Nanobody Recognition of a HAD-Superfamily Hydrolase: A Case Study in Substitutions

The target is a HAD-superfamily hydrolase from Halodesulfurarchaeum.

Target sequence: MHVVFDMDGVLLDSQAELGWLDRALDETLQAFDIEPTPERRELLYPPNLRNFEQAAKDLGVPPAELWPVRHRHYVQEKERALKTGQIVPFPDIQQVHTLAQEHPVSIISNSPESIVETFVAVADLDAVVAHWIGRGDDLETIERMKPDPAFYEDLVDRAGPDEYVYVGDTSSDALFAQRTGMDFVHLDRSGGQVSSLAGAIELIRGGN

Starting nanobody, numbered sequentially along the chain: EVQLVESGGGLVQAGGSLRLSCVASGITKLSNALAWYRQPPGNERDWVATIIRDDTDYADSVKGRFTVSRDNAKNTLYLQMNSLEPEDTATYYCWDHALNIWGQGTLVTVSS

Here is the predicted structure of the unmutated complex.
């Protein structure tokens, strides 16, 4: 059994502080001399291709010009938040080391792959996580984001056929697991039946 | 139990240098991501520098004057502080990112 984790909200407490996100979106708007407002930030996040093209139209900026700036500031501010401890791994992150002794472990995230790579380094997971996959840098690559099965297909191409279980925290994660045929473990850090990695691991062991 | 212990703080005149050490105990291997923070008297804690493996990053106020480094054989993180200014006066803390643990701090006082 190969265990696949979402990063944000599962391994990384990226929602504990959102000042980095606001800065990234404000810097993006300011680069085009557009006054930042909460409504304009919402146009830029979360991205999907259709919403982003409409947001670019509403802002009067070509999508091909807007996306590289938005992507650069998003990566810069999220990486800074990681490096400075504004966002940190959840306290139980070390349970991934224990699980990796028993099962192959991978990460699939809609965050930029460079951010996933930085997270793996800061969480000391690089020796125990077999594969990590994040989104690409170019606007066209956002169509491959979950719940699209593309990242799962990439993982299977690298790791081979296996019984996969996906650990995620959102309804979009549940939809991703449904579309890919992975078993799903819902981890809800805010409370519920499974609220920790230890609880998720217990279900994985019991469901074998 | 993992502990971080800072040392090397003290009183130094402006323009001087100090080298701070942070020794990790209760661990067999130093974490990839380590950082220095400082808390000036009566102020909030500020980020100073981070090292991830060998990649370093610095706050603008210390860039070019401070150098973070690591010695994995000694489980030790260092902060070399050169061209010290009175504004560098603070309690300096090391932080382990993966374990989310802090040292007790070491006081640096820079006199004019």
């Amino acid at each position: 059994m190969h265990v696949v984790f979402d990063m944000d909200g599962v391994l990384l407490d990226s929602q504990a502080e959102l000042g980095w996100l606001d800065r990234a979106l404000d810097e993006t708007l300011q680069a085009f001399d557009i006054e930042p407002t909460p409504e304009r930030r919402e146009l830029l996040y979360p991205p999907n291709l259709r919403n982003f093209e409409q947001a670019a139209k509403d802002l009067g900026v070509p999508p091909a010009e807007l996306w590289p700036v938005r992507h650069r500031h998003y990566v810069q501010e999220k990486e800074r938040a990681l490096k400075t401890g504004q966002i940190v791994p959840f306290p139980d992150i070390q349970q991934v080391h224990t699980l990796a002794q028993e099962h192959p472990v991978s990460i699939i995230s809609n965050s930029p792959e460079s951010i996933v790579e930085t997270f793996v380094a800061v969480a000391d997971l690089d020796a125990v996580v077999a594969h990590w996959i994040g989104r690409g840098d170019d606007l066209e690559t956002i169509e491959r984001m979950k719940p699209d099965p593309a990242f799962y297909e990439d993982l299977v191409d690298r790791a081979g056929p296996d019984e996969y279980v996906y650990v995620g925290d959102t309804s979009s994660d549940a939809l991703f697991a449904q579309r890919t045929g992975m078993d799903f473990v819902h981890l809800d850090r805010s409370g519920g039946q499974v609220s920790s990695l230890a609880g998720a691991i217990e279900l994985i062991r019991g469901g074998n | 139990e993992v502990q971080l212990v800072e040392s090397g703080g003290g009183l130094v005149q402006a323009g001087g240098s100090l080298r701070l050490s942070c020794v990790a105990s209760g661990i067999t291997k130093l974490s990839n991501a380590l950082a220095w923070y400082r808390q000036p008297p009566g102020n909030e804690r500020d980020w100073v520098a981070t090292i991830i493996r060998d990649d370093t990053d610095y706050a603008d106020s210390v860039k070019g004057r401070f150098t973070v480094s690591r010695d994995n054989a000694k489980n030790t993180l260092y902060l070399q502080m050169n061209s010290l200014e009175p504004e560098d006066t603070a309690t300096y803390y090391c932080w382990d990112h993966a374990l989310n643990i802090w040292g007790q701090g070491t006081l640096v006082t820079v006199s004019s």

Both the structures and the changes in binding described here are computed by a model; none has been measured in the laboratory.

Round 1. The first parent is the starting nanobody, and the substitutions are Asn32His + Ala33Leu + Thr50Leu + Ile52Val. In CDR1, Asn32 hydrogen-bonds to the target's Asp124, Asp126 and the backbone of Ala121, while Ala33 rests on the target's Val122. In CDR2, Thr50 hydrogen-bonds to the backbone of the target's Lys83, and Ile52 covers Lys83 and Val122. With all four changes, the modelled interaction gets much weaker, and the parent is kept. The model no longer settles on a reliable placement, so there are no new contacts to read. One likely factor is Thr50Leu, since leucine has no polar group with which to replace threonine's hydrogen bond, but the four effects cannot be separated.

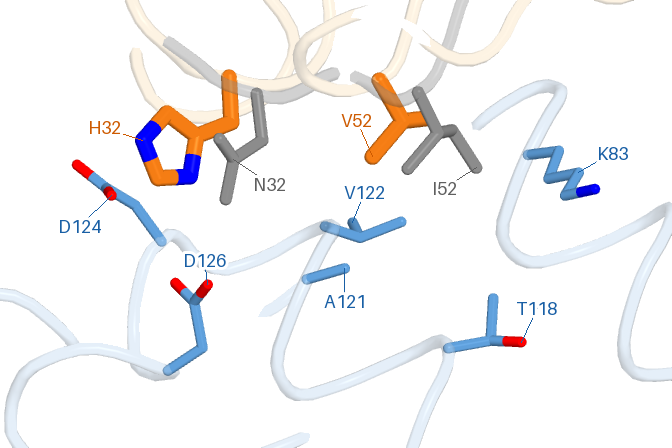
Asn32His and Ile52Val near the target's Lys83, Ala121, Val122, Asp124 and Asp126, with the old side chain in gray, the new one in orange and the target's residues in blue. In every panel, a dashed line is a polar contact in that particular model; the discussion ignores those that don't recur across predictions.

Round 2. A single substitution, His97Phe, falls in CDR3. His97 hydrogen-bonds to the backbone of the target's Leu82 and lies against Val88 and Val122. The modelled interaction gets much stronger, and the Phe97 design becomes the parent. Phe97 gives up the hydrogen bond and lies against the target's Lys83 and Val122. Nearby, Ala98 gains a backbone hydrogen bond to the target's Gln94, and Leu99 now touches Gln94 as well. The probable reason is that a nonpolar aromatic ring suits the surface around Val122 better than a polar imidazole does.

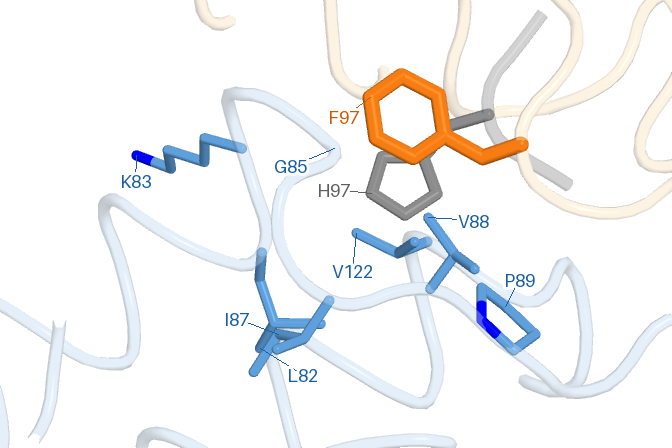
His97Phe beside the target's Leu82, Lys83, Gly85, Val88 and Val122.

Round 3. Four substitutions come together: Ile52Tyr + Trp95Phe + Phe97Ser + Ala98Trp. In the parent, Ile52 and Phe97 both cover the target's Lys83 and Val122, Trp95 lies over Gly85 and Val88, and Ala98 sits against Ala123 while its backbone bonds to Gln94. By the model, this variant is far less likely to bind, so the parent stands. Its pose is too uncertain to show what replaces the old contacts. Phe97Ser probably contributes, because serine is small and polar where the parent has a large nonpolar ring, though the other three changes may matter as much.

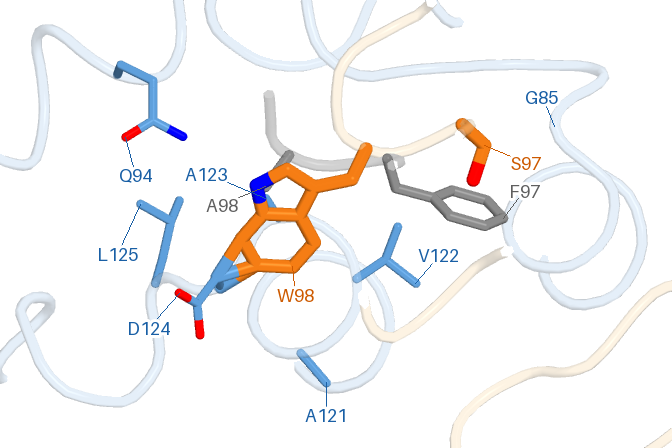
Phe97Ser and Ala98Trp near the target's Gly85, Gln94, Val122, Ala123 and Asp124.

Round 4. The next set is Asn32His + Ala33Tyr + Ile52Gln + Ala98Phe. It replaces Asn32, with its hydrogen bonds to the target's Asp124, Asp126 and Ala121 backbone; Ala33, next to Val122; Ile52, over Lys83 and Val122; and Ala98, against Ala123. The result is a much weaker modelled interaction, and the parent is unchanged. Once more the model offers no dependable pose. Two small alanines become bulky aromatics here, so crowding is a reasonable suspicion, but the set does not show which change does the harm.

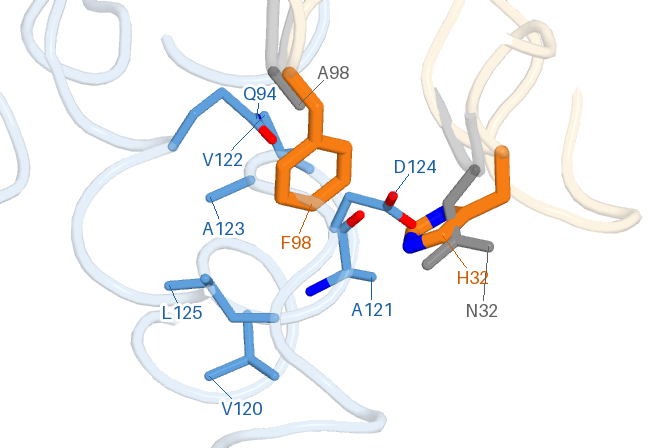
Asn32His and Ala98Phe, laid onto the earlier design's pose, near the target's Gln94, Ala121, Val122, Ala123 and Asp124.

Round 5. Asn32Trp + Thr50Asp alters one residue in CDR1 and one in CDR2. Asn32 supplies the hydrogen bonds to the target's two aspartates and the Ala121 backbone; Thr50 supplies the one to the Lys83 backbone. The parent survives this round too, as the variant is predicted to be far less likely to bind. No trustworthy arrangement emerges for either new residue. Tryptophan is much larger than asparagine and lacks its amide group, so it probably cannot reproduce the same bonds. The part played by Asp50 remains unknown.

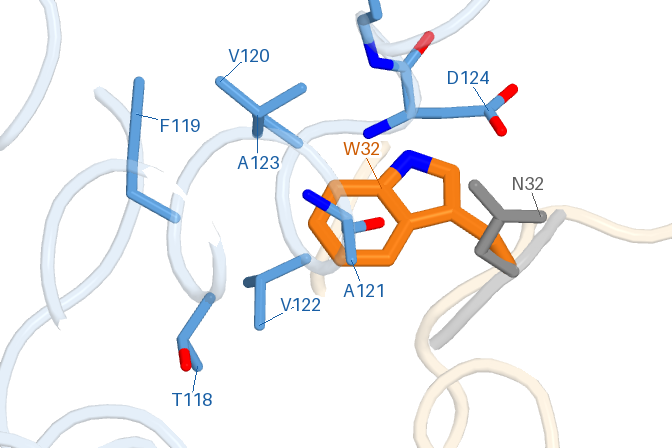
Asn32Trp, laid onto the earlier design's pose, near the target's Ala121, Val122, Ala123 and Asp124.

Round 6. The substitutions are Asn32Asp + Ala33Gly + Leu34Met + Ala98Gly. Asn32, Ala33 and Ala98 hold the contacts already described, whereas Leu34 has no lasting contact with the target. Taken together, the changes make the modelled interaction much weaker, and the parent goes forward as before. The new side chains cannot be placed with confidence. A plausible cause is Asn32Asp, which brings a negative charge towards the target's Asp124 and Asp126; the two glycines also remove small nonpolar contacts.

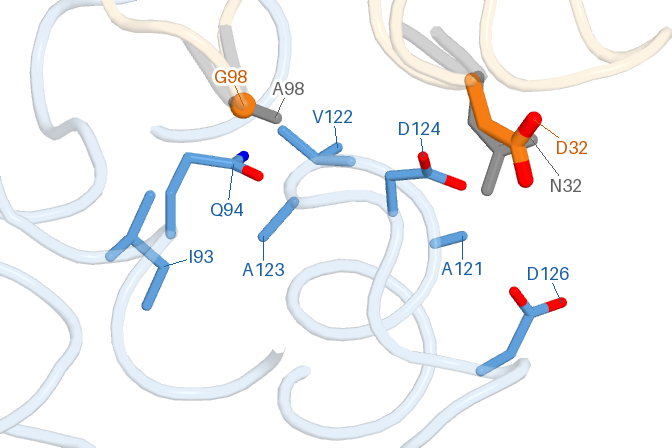
Asn32Asp and Ala98Gly near the target's Gln94, Ala121, Ala123, Asp124 and Asp126.

Round 7. Ser31Asp + Asn32Asp changes two neighbours in CDR1. Ser31 only grazes the target's Asp124 in this parent, while Asn32 bonds to Asp124, Asp126 and the Ala121 backbone. The pair is ranked far less likely to bind, and the parent remains in place. Its modelled pose is again unreliable. Two added acids facing two target acids should repel, which is the simplest explanation, although the pair does not tell the two positions apart.

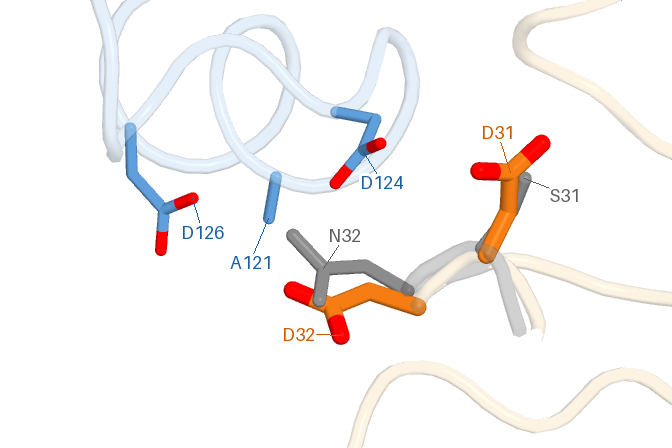
Ser31Asp and Asn32Asp near the target's Ala121, Asp124 and Asp126.

Round 8. This variant combines Asn32Asp + Phe97Gln + Leu99Phe + Asn100Ser. Besides Asn32, it replaces Phe97, which covers the target's Lys83 and Val122; Leu99, which touches Gln94; and Asn100, which comes only marginally near Pro91. The modelled interaction becomes much weaker, leaving the parent as it was. Without a firm pose, the new contacts stay unknown. Both the acid at 32 and the loss of the nonpolar ring at 97 could be to blame.

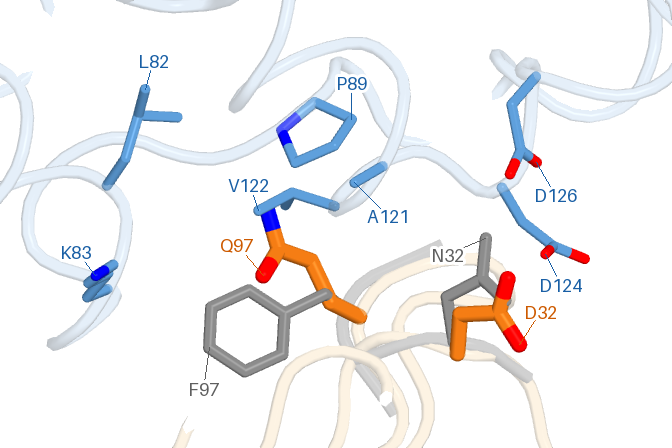
Asn32Asp and Phe97Gln, laid onto the earlier design's pose, near the target's Leu82, Lys83, Val122, Asp124 and Asp126.

Round 9. Lys29Arg + Ile52Leu pairs a CDR1 change with one in CDR2. Lys29 has no steady contact with the target; Ile52 lies over Lys83 and Val122. This design is more likely to bind, by the model, and becomes the parent. Arg29 forms a salt bridge with the target's Asp124, Leu52 covers Ala121 and Val122, and Ser31 regains a hydrogen bond to Asp124. The new pairing of opposite charges probably helps, but Leu52 may share the credit.

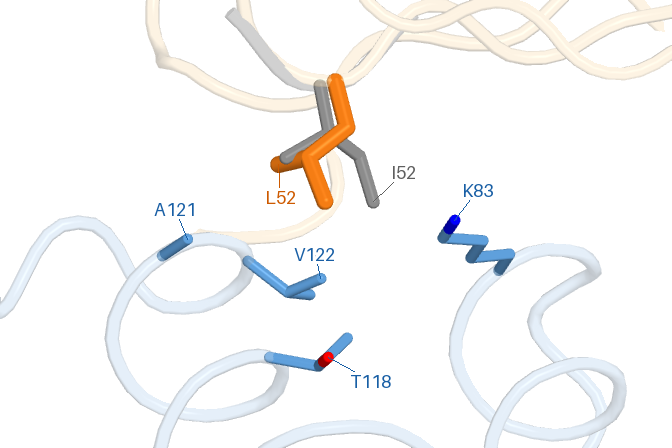
Ile52Leu near the target's Lys83, Ala121 and Val122.

Round 10. Ser31Asn + Leu52Phe replaces the serine that hydrogen-bonds to the target's Asp124 and the leucine that covers Ala121 and Val122. Binding is predicted to be much less likely, and the parent keeps its place. The model cannot fix the variant's position. Both new side chains are larger than the old ones, so a poor fit is possible, but neither is tested alone.

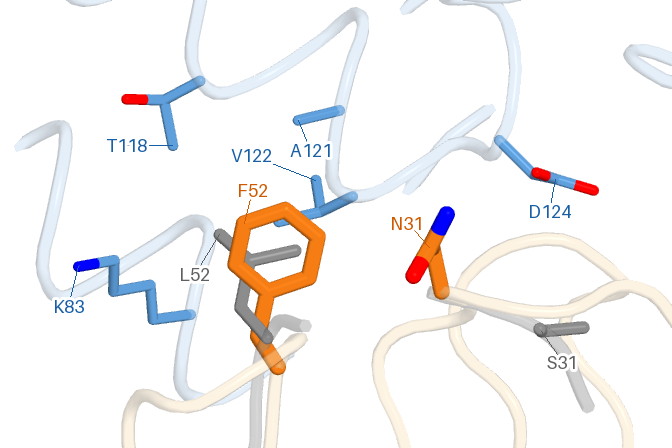
Ser31Asn and Leu52Phe near the target's Lys83, Ala121, Val122 and Asp124.

Round 11. Trp95Lys is a lone change in CDR3. Trp95 lies over the target's Gly85 and Val88. The modelled interaction weakens plainly, and the parent is retained. Lys95 makes no steady contact with the target. A charged, flexible chain is probably a poor substitute for a broad aromatic one beside a valine.

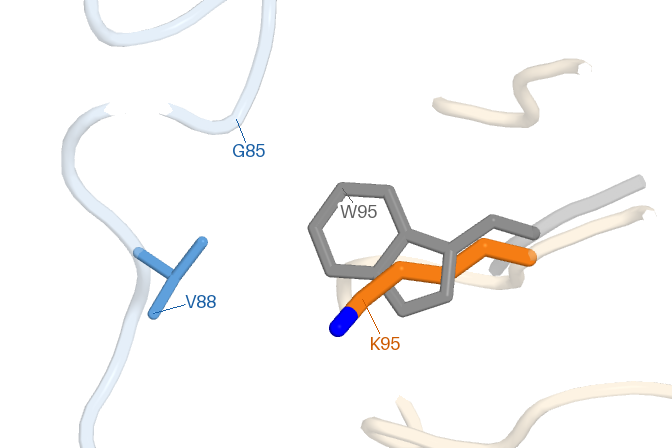
Trp95Lys near the target's Gly85 and Val88.

Round 12. Arg53Glu, also made alone, reverses a charge in CDR2. Arg53 forms a salt bridge with the target's Asp126. The variant is far less likely to bind, by the model, so the parent holds. Glu53 now sits close to Asp126 with the same negative charge, and repulsion in place of attraction is the likely reason.

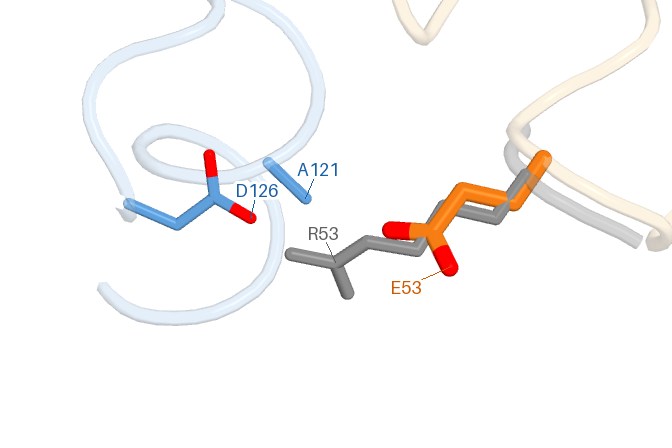
Arg53Glu near the target's Ala121 and Asp126.

Round 13. The set is Thr50Ser + Asp55His + Phe97Pro + Ala98Pro. Thr50 bonds to the target's Lys83 backbone, Phe97 covers Lys83 and Val122, and Ala98 touches Ala123 and Asp124 while its backbone bonds to Gln94; Asp55 has no steady contact. The modelled interaction gets much weaker, and the parent is carried on. No reliable pose is available. Proline has no backbone NH to offer and stiffens a chain, so two in a row may well disturb CDR3.

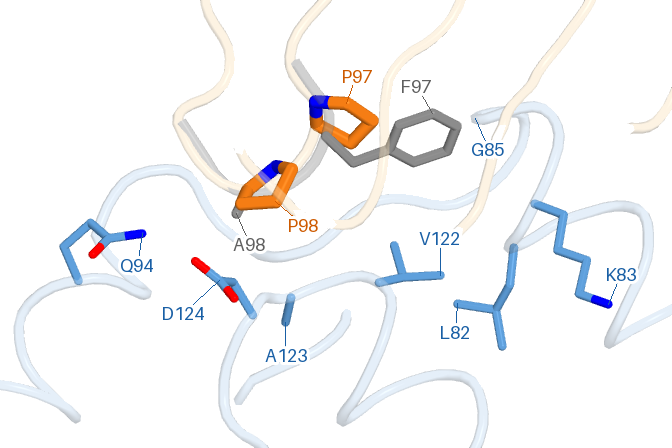
Phe97Pro and Ala98Pro near the target's Lys83, Gly85, Gln94, Val122 and Ala123.

Round 14. Ser31Thr + Leu52Ile + Arg53Tyr + Asp57Thr is tried next. Ser31 hydrogen-bonds to the target's Asp124, Leu52 covers Ala121 and Val122, and Arg53 and Asp57 form salt bridges with Asp126 and Lys83. The modelled interaction gets stronger, and this design becomes the parent. Thr31 now lies against Asp124, Ile52 covers Lys83 and Val122, and Tyr53 both covers Ala121 and hydrogen-bonds to Asp126; Thr57 hardly meets Lys83. Tyrosine's mix of ring and hydroxyl may compensate for the lost charge pairs, but the gain belongs to the set.

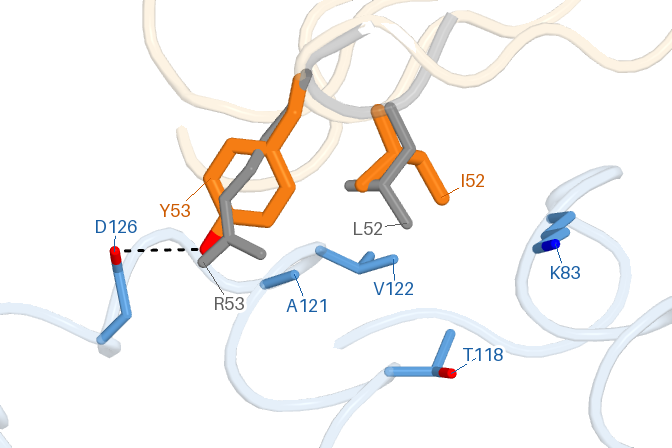
Leu52Ile and Arg53Tyr near the target's Lys83, Ala121, Val122 and Asp126.

Round 15. Asp54Thr + Thr57Asp + Phe97His + Asn100Gln follows. Asp54 has no steady contact, Thr57 and Asn100 lie at the margins near the target's Lys83 and Pro91, and Phe97 covers Gly85 and Val122. The variant is less likely to bind, by the model, and the parent stays. Yet it gains polar contacts: Asp57 forms a salt bridge with Lys83, His97 hydrogen-bonds to the Lys83 backbone, and Gln100 to the Pro89 backbone. The loss of the nonpolar ring at 97 probably outweighs them, in keeping with round 2.

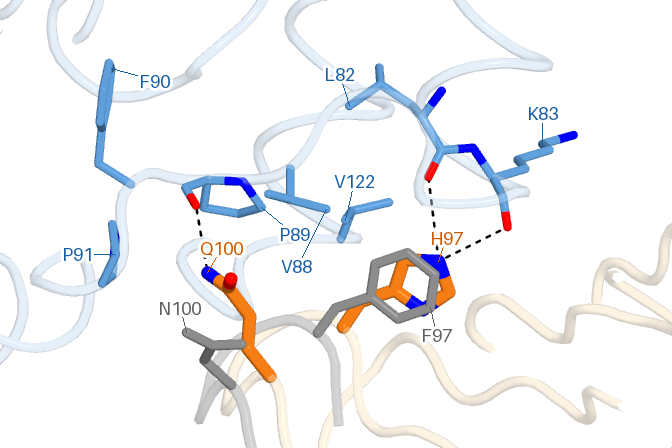
Phe97His and Asn100Gln near the target's Leu82, Lys83, Val88, Pro89 and Val122.

Round 16. Phe97Met + Ala98Ser changes two adjacent CDR3 residues. Phe97 covers the target's Gly85 and Val122; Ala98 touches Ala123, and its backbone bonds to Gln94. The modelled interaction gets much weaker, and the parent is not replaced. Met97 still covers Lys83 and Val122, while Ser98 keeps the old contacts and adds a hydrogen bond to the Val122 backbone. These contacts do not explain so large a drop.

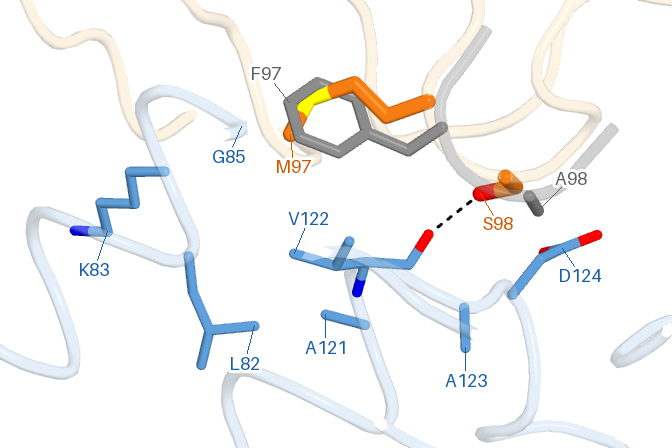
Phe97Met and Ala98Ser near the target's Lys83, Gly85, Val122, Ala123 and Asp124.

The best design overall is the one from round 14. It differs from the starting nanobody by Lys29Arg, Ser31Thr, Arg53Tyr, Asp57Thr and His97Phe, and its modelled interaction is much stronger.

Final nanobody: EVQLVESGGGLVQAGGSLRLSCVASGITRLTNALAWYRQPPGNERDWVATIIYDDTTYADSVKGRFTVSRDNAKNTLYLQMNSLEPEDTATYYCWDFALNIWGQGTLVTVSS

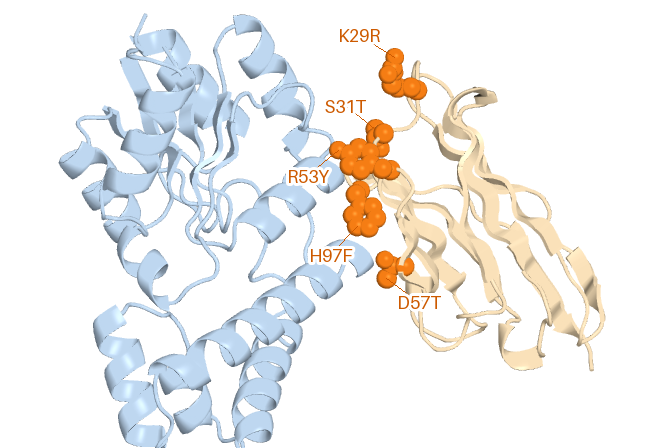
The whole final complex, with the target in pale blue, the nanobody in pale orange and the side chains that differ from the start as orange spheres.

What this target wants from a binder

The predictions favor a nonpolar centre with polar contacts around it. At the centre, the target's Val122 and its neighbours call for phenylalanine at 97, the clearest preference, since His97Phe was tested alone. Isoleucine or leucine serves at 52. Tryptophan at 95 suits Gly85 and Val88, and lysine there is unfavorable. Alanine at 33 and 98 is the safest choice: larger residues, glycine at either position, and serine or proline at 98 all appear only in weaker sets, so their separate effects are unproven.

Around Asp124 and Asp126, the binder should offer hydrogen bonds or positive charge and avoid acids. Glutamate at 53 is clearly unfavorable, while arginine and tyrosine both appear in successful designs. Asparagine at 32 is best kept, as every set that replaces it fares much worse, though never by that change alone. Arginine at 29 is promising on the same terms.

Near Lys83, threonine at 50 is worth keeping for its hydrogen bond, again with no isolated test. A salt bridge from position 57 seems dispensable: the best design lacks it, and a set that restores it does not improve. More contacts, then, do not guarantee a stronger predicted interaction.